Client: The target is a Mov34/MPN/PAD-1 family protein from Agathobaculum: MYISPKVLTEIMDTIGRQKPECGGILAADQNGGIADYYFDADAGVGNATYIPSRLPIQDFVRKHWSGPALRFCGVVHSHPPCSPCVPSNVDIQMACRIMRANRMERLYLLIVQGEKCRLFCVAAHGKDELSSCIEEKIET

The starting binder is an 86-residue minibinder: GAIEELKEMYKFMFNVLNQGSGPESEKENKVLEELIELAPKLSEEEIKEEVKKKVKEAGLSEDDEEWVLEIMEDFQEDLREIRERQ

A model of the two together, with the target as the first chain:
């Protein structure tokens, strides 16, 4: 899975320098690679999980991702050192909820921990089918 | 608390990410937002009735009704899990 080097740098400069958990959202370009990122700087602090700032994200998406060039494709968030650098069951369930609400067949989850990040693709097939969560190689 | 965080997460999912489709998308989002606020106070059967009412009042389709029901079933499952921990 291609990720823009600029996007990776921005993620590590924002999420990678802040106390977990924090996060943002990702967009794919027409080639299917991750080409844009929004850091959710207004997210609440002090919680054990990332809670998105609804209104700032809504405003950003409407202004910057409303055209055909970029489409929301995923969520990035950090894990504390005590957690595995993989999506939890809660993360995967939430990805499935997002896919249903947006009529998407898949969602990317990027997990940031310390100096590293790992990319996962969650795919769901509707209510009666099991989701899959497969790690993808990050290519720049 | 936990229930209020769940409401905000669901409002995030459909108010922010399910947009750019114009007036129909905004009608869908309003219906879902109202249902998310009511759901903690209603039974599962009452929610099904409320979905039918709000979808019809908004002029949304039967396909939209099924989609709204699926989202509300997800919310009710997450709500049950929160209540079982409390």
């Amino acid at each position: 899975m291609y990720i823009s080097p600029k996007v990776l740098t921005e993620i590590m400069d924002t999420i990678g320098r802040q106390k977990p958990e924090c996060g943002g959202i990702l967009a794919a370009d027409q080639n299917g690679g991750i080409a844009d990122y929004y850091f959710d700087a207004d997210a609440g602090v002090g919680n054990a999980t990332y809670i998105p700032s609804r209104l700032p994200i809504q405003d950003f998406v409407r202004k910057h991702w409303s055209g055909p060039a970029l489409r929301f494709c995923g969520v990035v968030h950090s894990h504390p050192p005590c957690s595995p650098c993989v999506p939890s069951n809660v993360d995967i369930q939430m990805a499935c909820r997002i896919m249903r609400a947006n009529r998407m067949e898949r969602l990317y989850l990027l997990i940031v921990q310390g100096e590293k990040c790992r990319l996962f693709c969650v795919a769901a097939h509707g209510k009666d089918e099991l989701s899959s969560c497969i790690e993808e190689k990050i290519e720049t | 608390g936990a229930i209020e965080e769940l409401k905000e997460m669901y409002k995030f999912m459909f108010n922010v990410l399910n947009q750019g489709s114009g007036p129909e998308s905004e009608k869908e989002n309003k219906v879902l937002e109202e249902l998310i606020e009511l759901a903690p106070k209603l039974s599962e059967e009452e929610i099904k009735e409320e979905v039918k009412k709000k979808v019809k009042e908004a002029g949304l389709s039967e396909d939209d009704e099924e989609w709204v029901l699926e989202i509300m079933e997800d919310f009710q499952e997450d709500l049950r899990e929160i209540r079982e921990r409390q």

Where do they meet?

Consultant: The binder's first helix and the following loop lie against target P52, R54, I57, F72, M94 and I98. Its fourth helix presents acidic side chains to target R97, R100 and R103. All structures and binding outcomes here are computed, not measured. Each design is compared with the baseline, the best so far.

Client: E77Y: keep or toss?

Consultant: Either; predicted binding is about the same, so the baseline stays. Binder E77 forms a salt bridge with target R97, while tyrosine only grazes Q93 and R97. That bridge seems dispensable here.

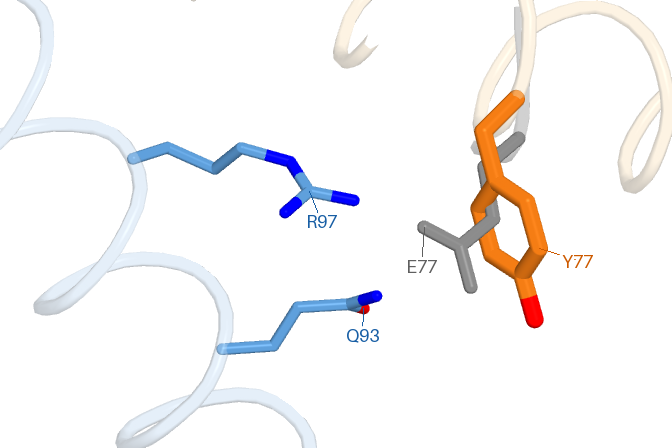
E77Y near target Q93 and R97, with the old side chain gray, the new one orange and target residues blue. The close-ups each come from a single predicted structure, whose polar contacts are dashed; some don't hold up in repeat predictions, and the text doesn't count them.

Client: How does V16I compare with the baseline?

Consultant: It is predicted to bind comparably and isn't adopted. This loop residue leaves target R54, I57 and Q58 for F72 and I98, apparently an even trade.

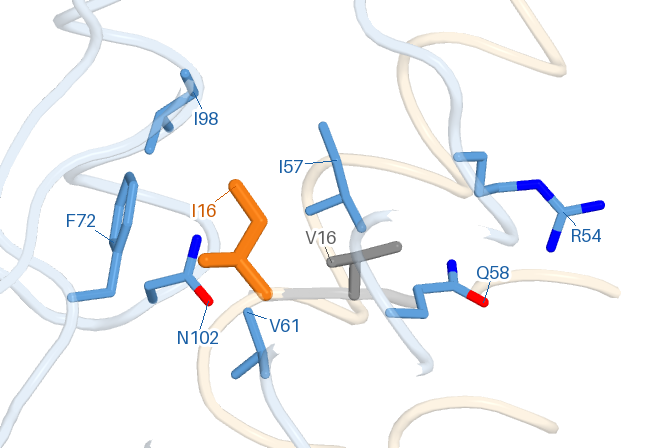
V16I with target R54, I57, Q58, F72 and I98.

Client: True or false: Y10E, Q19S and D78W together strengthen binding.

Consultant: False; predicted binding is far weaker. Originally, binder Y10 hydrogen-bonds to target R97, D78 pairs with its charge, and Q19 rests on target V61. The new design has no reliable pose, and no swap can be singled out.

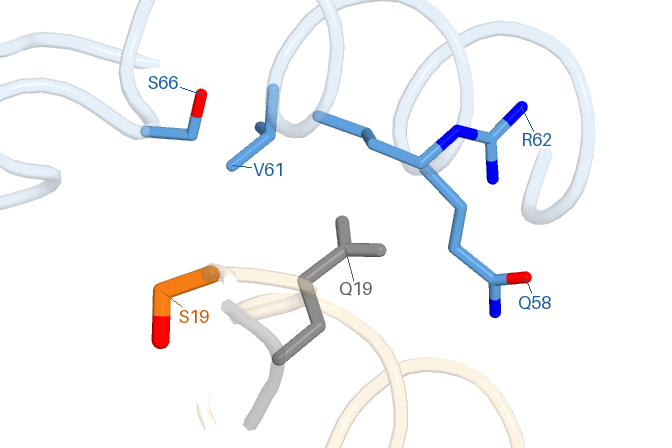
Q19S with target Q58, V61 and R62.

Client: Keep or toss F12I?

Consultant: Either; modelled binding hardly changes, so F12 stays. Isoleucine retains the first helix's contact with target P52 and R54 but misses I57, suggesting the ring isn't essential.

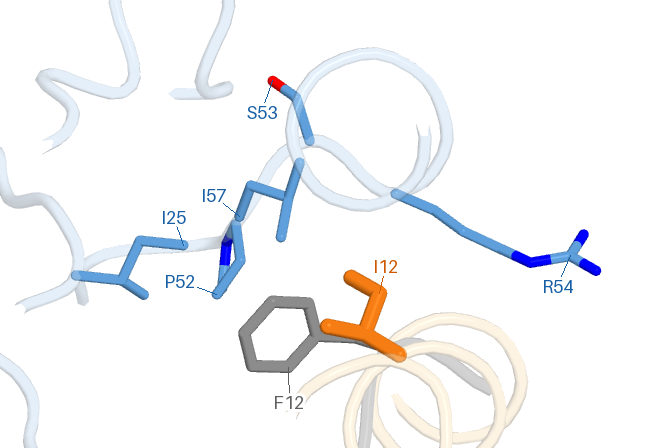
F12I with target P52, R54 and I57.

Client: How do E5P, F12Y and D78S together compare?

Consultant: Far worse, by prediction. Proline loses E5's contact with target I51, while tyrosine keeps F12's partners. Serine reduces the salt bridge with target R97 to a hydrogen bond, and binder E70 loses its bridge to R100. Weaker charge pairing may contribute, but the swaps aren't separated.

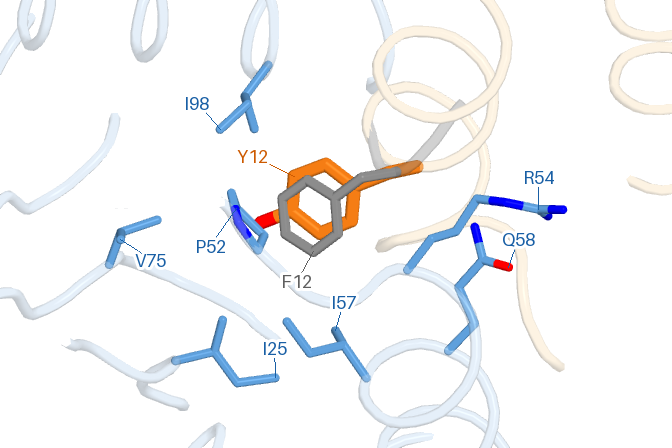
F12Y with target P52, R54 and I57.

Client: True or false: E28K strengthens binding.

Consultant: False; computed binding is essentially unchanged, and the baseline stands. E28, in the binder's second helix, only brushes target R103, and lysine finds no lasting partner.

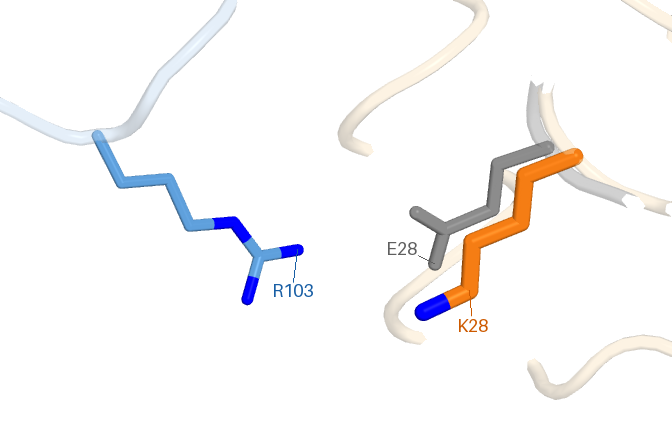
E28K near target R103.

Client: D78Q: keep or toss?

Consultant: Toss; predicted binding falls sharply. Glutamine still touches and hydrogen-bonds to target R97, but cannot form aspartate's salt bridge. Binder E70 and D74 also lose contacts with target R100, so D78 may help seat the whole fourth helix.

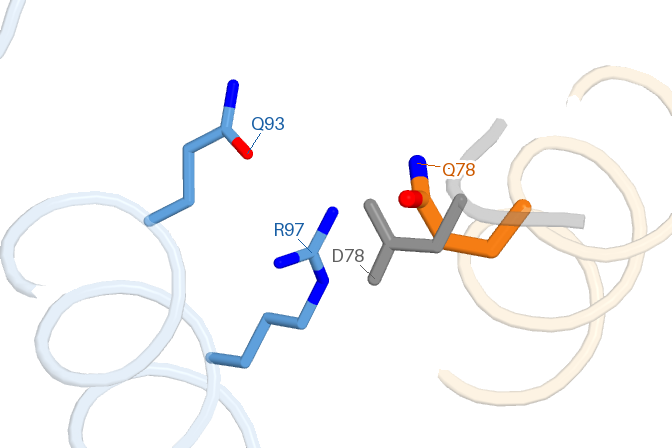
D78Q with target Q93 and R97.

Client: Following L17E, how does the binder compare?

Consultant: It is predicted to bind better and becomes the baseline. The loop residue keeps target N102 but leaves F72. Elsewhere, binder F12 reaches target I25, N15 gains a hydrogen bond to Q58, and N18 meets R62. The benefit may come from the loop resettling, since glutamate itself gains no partner.

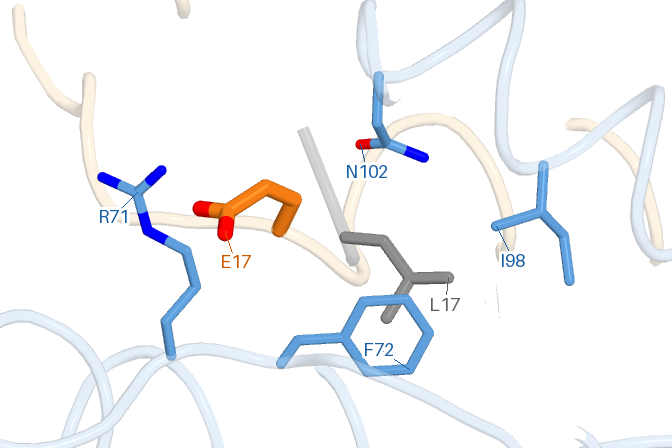
L17E with target R71, F72 and N102.

Client: True or false: M9E, S21G and E77K together strengthen binding.

Consultant: False; predicted binding is much weaker, with no dependable pose. Binder M9 lies on target I51, P52 and M94, an awkward place for a charge, and lysine replaces an acid facing target R97. S21 has no stable contact to lose. Their individual effects are unknown.

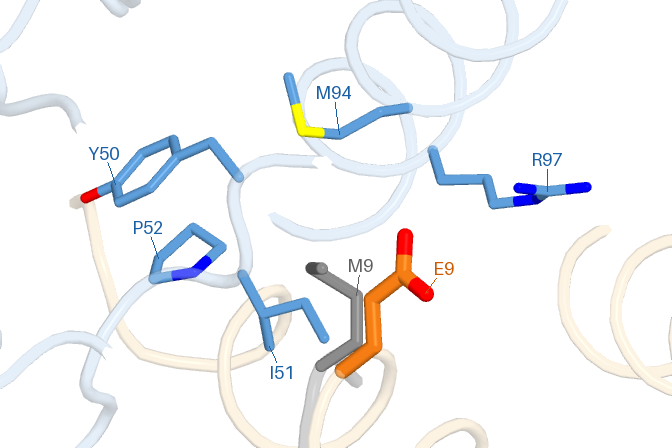
M9E with target I51, P52 and M94.

Client: Keep or toss N15S, W67D and D78S together?

Consultant: Toss; predicted binding is far worse and the pose uncertain. In the baseline, binder N15 hydrogen-bonds to target Q58, and D78 engages Q93 and R97. Binder W67 covers target A101 and R103 and hydrogen-bonds to R100's backbone. Shrinking them together plausibly removes too much support.

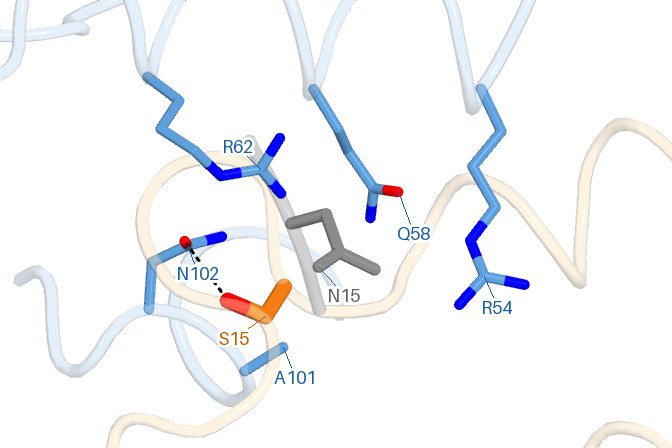
N15S with target R54, Q58 and R62.

Client: How does E77W compare?

Consultant: It is predicted to bind far worse. Tryptophan gives up the bridge to target R97 and hardly touches the target, and the contacts binder F12, N15 and N18 gained with L17E vanish. Tyrosine lost that bridge harmlessly on the earlier baseline, so the bulkier ring may be shifting the pose.

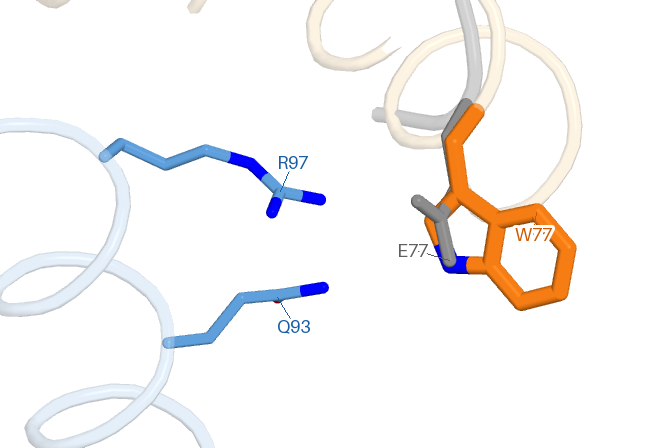
E77W near target Q93 and R97.

Client: True or false: M13Y strengthens binding.

Consultant: True; predicted binding improves, making this the baseline. Tyrosine keeps methionine's contacts with target R97 and I98 and the backbone hydrogen bond to N102, and adds M94. The ring probably fills this largely nonpolar patch better. Binder E17 also reaches target F72, though M9 loses M94 and F12 loses I25.

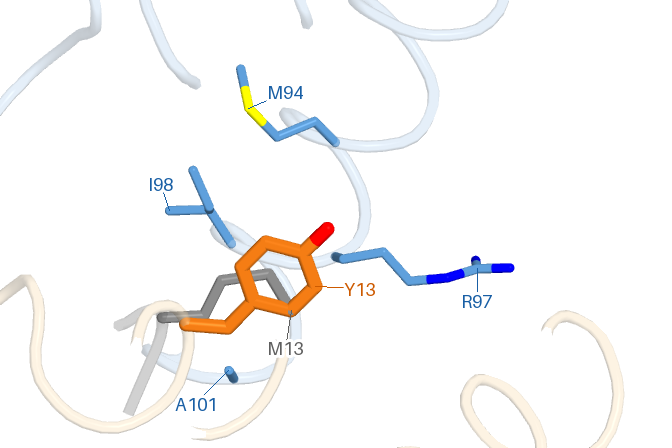
M13Y with target M94, R97 and I98.

Client: M9F: keep or toss?

Consultant: Toss; modelled binding drops steeply. Both side chains touch target P52. Binder E17 loses target F72, but other contacts appear, including a bridge from binder E33 to target R54. The contacts don't explain the drop.

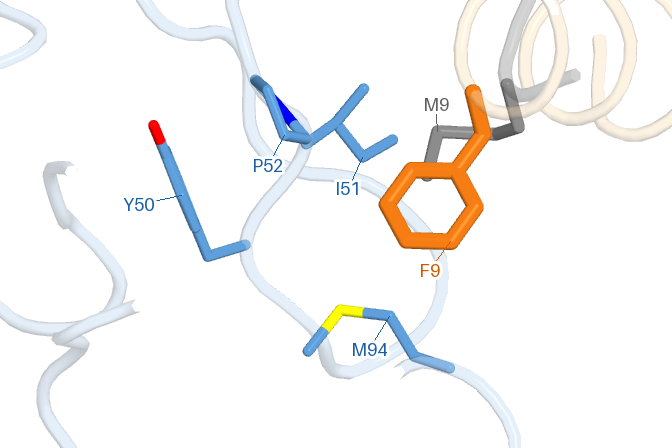
M9F with target I51, P52 and M94.

Client: How do Y13H, E17W and N18D together compare?

Consultant: Much worse, in the prediction. Histidine only skims target M94, abandoning R97 and I98. Tryptophan adds target I25 and I57, and aspartate trades contact with R62 for a bridge to R71. The emptied patch at binder position 13 may outweigh those gains, though it isn't tested alone.

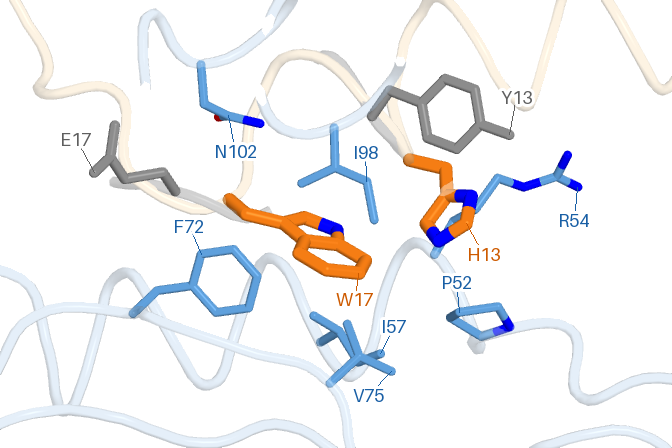
E17W and Y13H with target I57, F72, I98 and N102.

Client: True or false: E8R, E66P and D74N together strengthen binding.

Consultant: False; predicted binding is far weaker. The original acids form salt bridges with target R54, K127, and both R97 and R100, respectively. All are lost, leaving asparagine merely resting on R97. Removing acids from this basic surface is a likely cause, and proline may also strain the fourth helix.

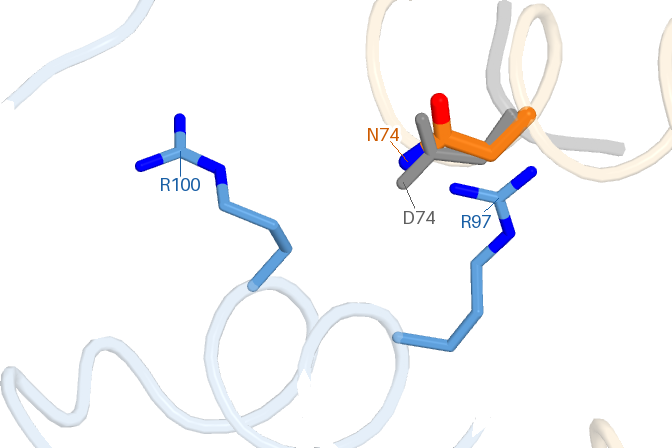
D74N with target R97 and R100.

Client: Keep or toss K11Y, N18Y and D74I together?

Consultant: Toss; predicted binding worsens. Y11 removes a like charge beside target R54, and Y18 adds target S66 to its R62 contact. Isoleucine still touches target R97 and R100 but cannot pair with their charges, and binder E77 loses its bridge too. Packing may be a poor substitute for those bridges.

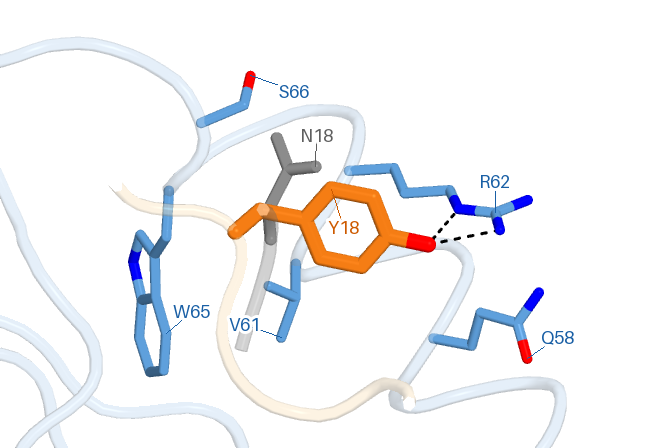
N18Y with target R62 and S66.

Client: How does E66D compare?

Consultant: Predicted binding is comparable, so E66 stays. The shorter acid loses the bridge to target K127, which therefore seems to contribute little.

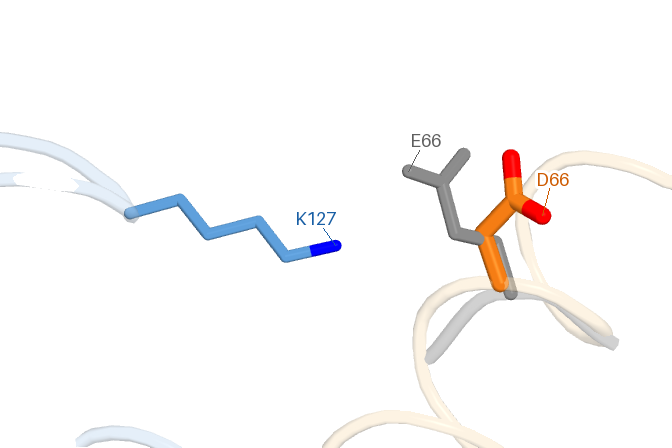
E66D near target K127.

Client: True or false: D78E strengthens binding.

Consultant: False; computed binding is much weaker. Glutamate still bridges to target R97, but neighboring binder E77 no longer does. Together with D78Q, this suggests that aspartate's short reach matters and charge alone isn't enough.

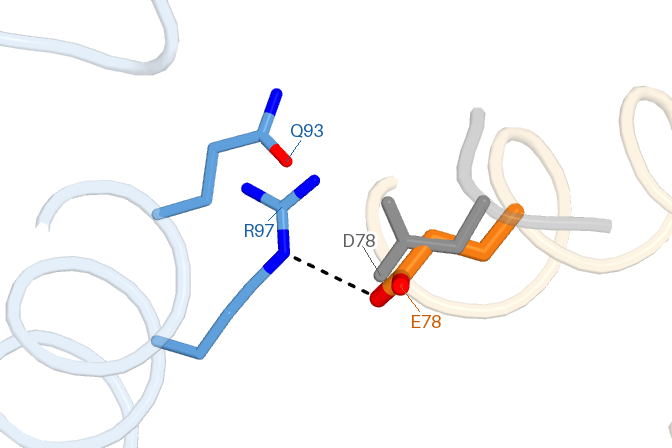
D78E with target Q93 and R97.

Client: E17D, S21G and I71V together: keep or toss?

Consultant: Keep; predicted binding improves. Aspartate retains target F72 and N102 and adds a salt bridge to target R71. Binder position 21 still makes no stable contact, and binder V71 keeps target R100 but loses A101. The new bridge is a plausible reason, though no swap is isolated.

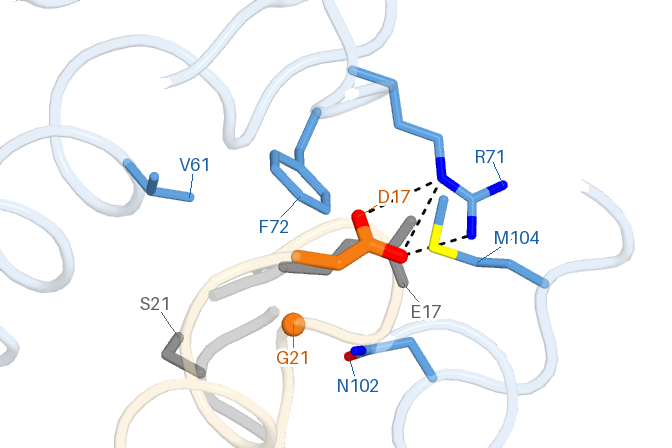
E17D and S21G with target R71, F72 and N102.

Client: Which design is best overall?

Consultant: That last one, carrying M13Y, L17D, S21G and I71V relative to the start. It is predicted to bind far better than the starting binder, with a confidently modelled interface: GAIEELKEMYKFYFNVDNQGGGPESEKENKVLEELIELAPKLSEEEIKEEVKKKVKEAGLSEDDEEWVLEVMEDFQEDLREIRERQ

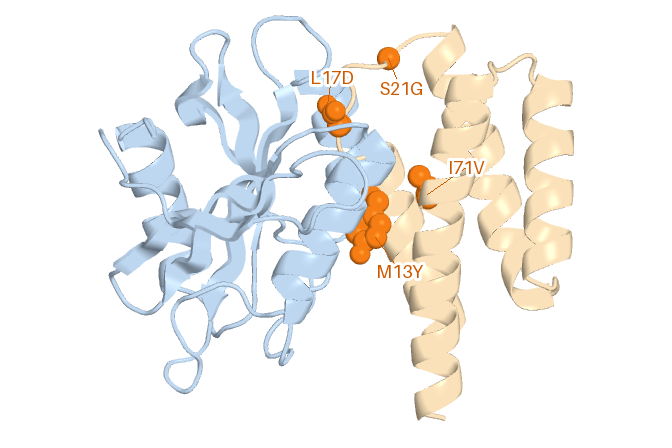
The final complex, with the target pale blue, the binder pale orange and side chains that differ from the start as orange spheres.

Client: What does this target want from a binder?

Consultant: The predictions favor a nonpolar first-helix face flanked by acids. On the binder, that means tyrosine at 13 against target M94, R97 and I98, methionine at 9 on P52, and phenylalanine or isoleucine at 12. They favor an acid at loop position 17, near target R71 and N102.

On the binder's fourth helix, the clearest preference is aspartate at 78, facing target R97. D74 and W67, beside target R100, also look worth keeping, as does first-helix E8 beside R54, though these change only alongside other swaps. Binder positions 16, 28 and 66 tolerate the swaps tried.

The predictions argue against lengthening or neutralizing D78, phenylalanine at 9, tryptophan at 77, and stripping several acids from the face that meets the target's arginines.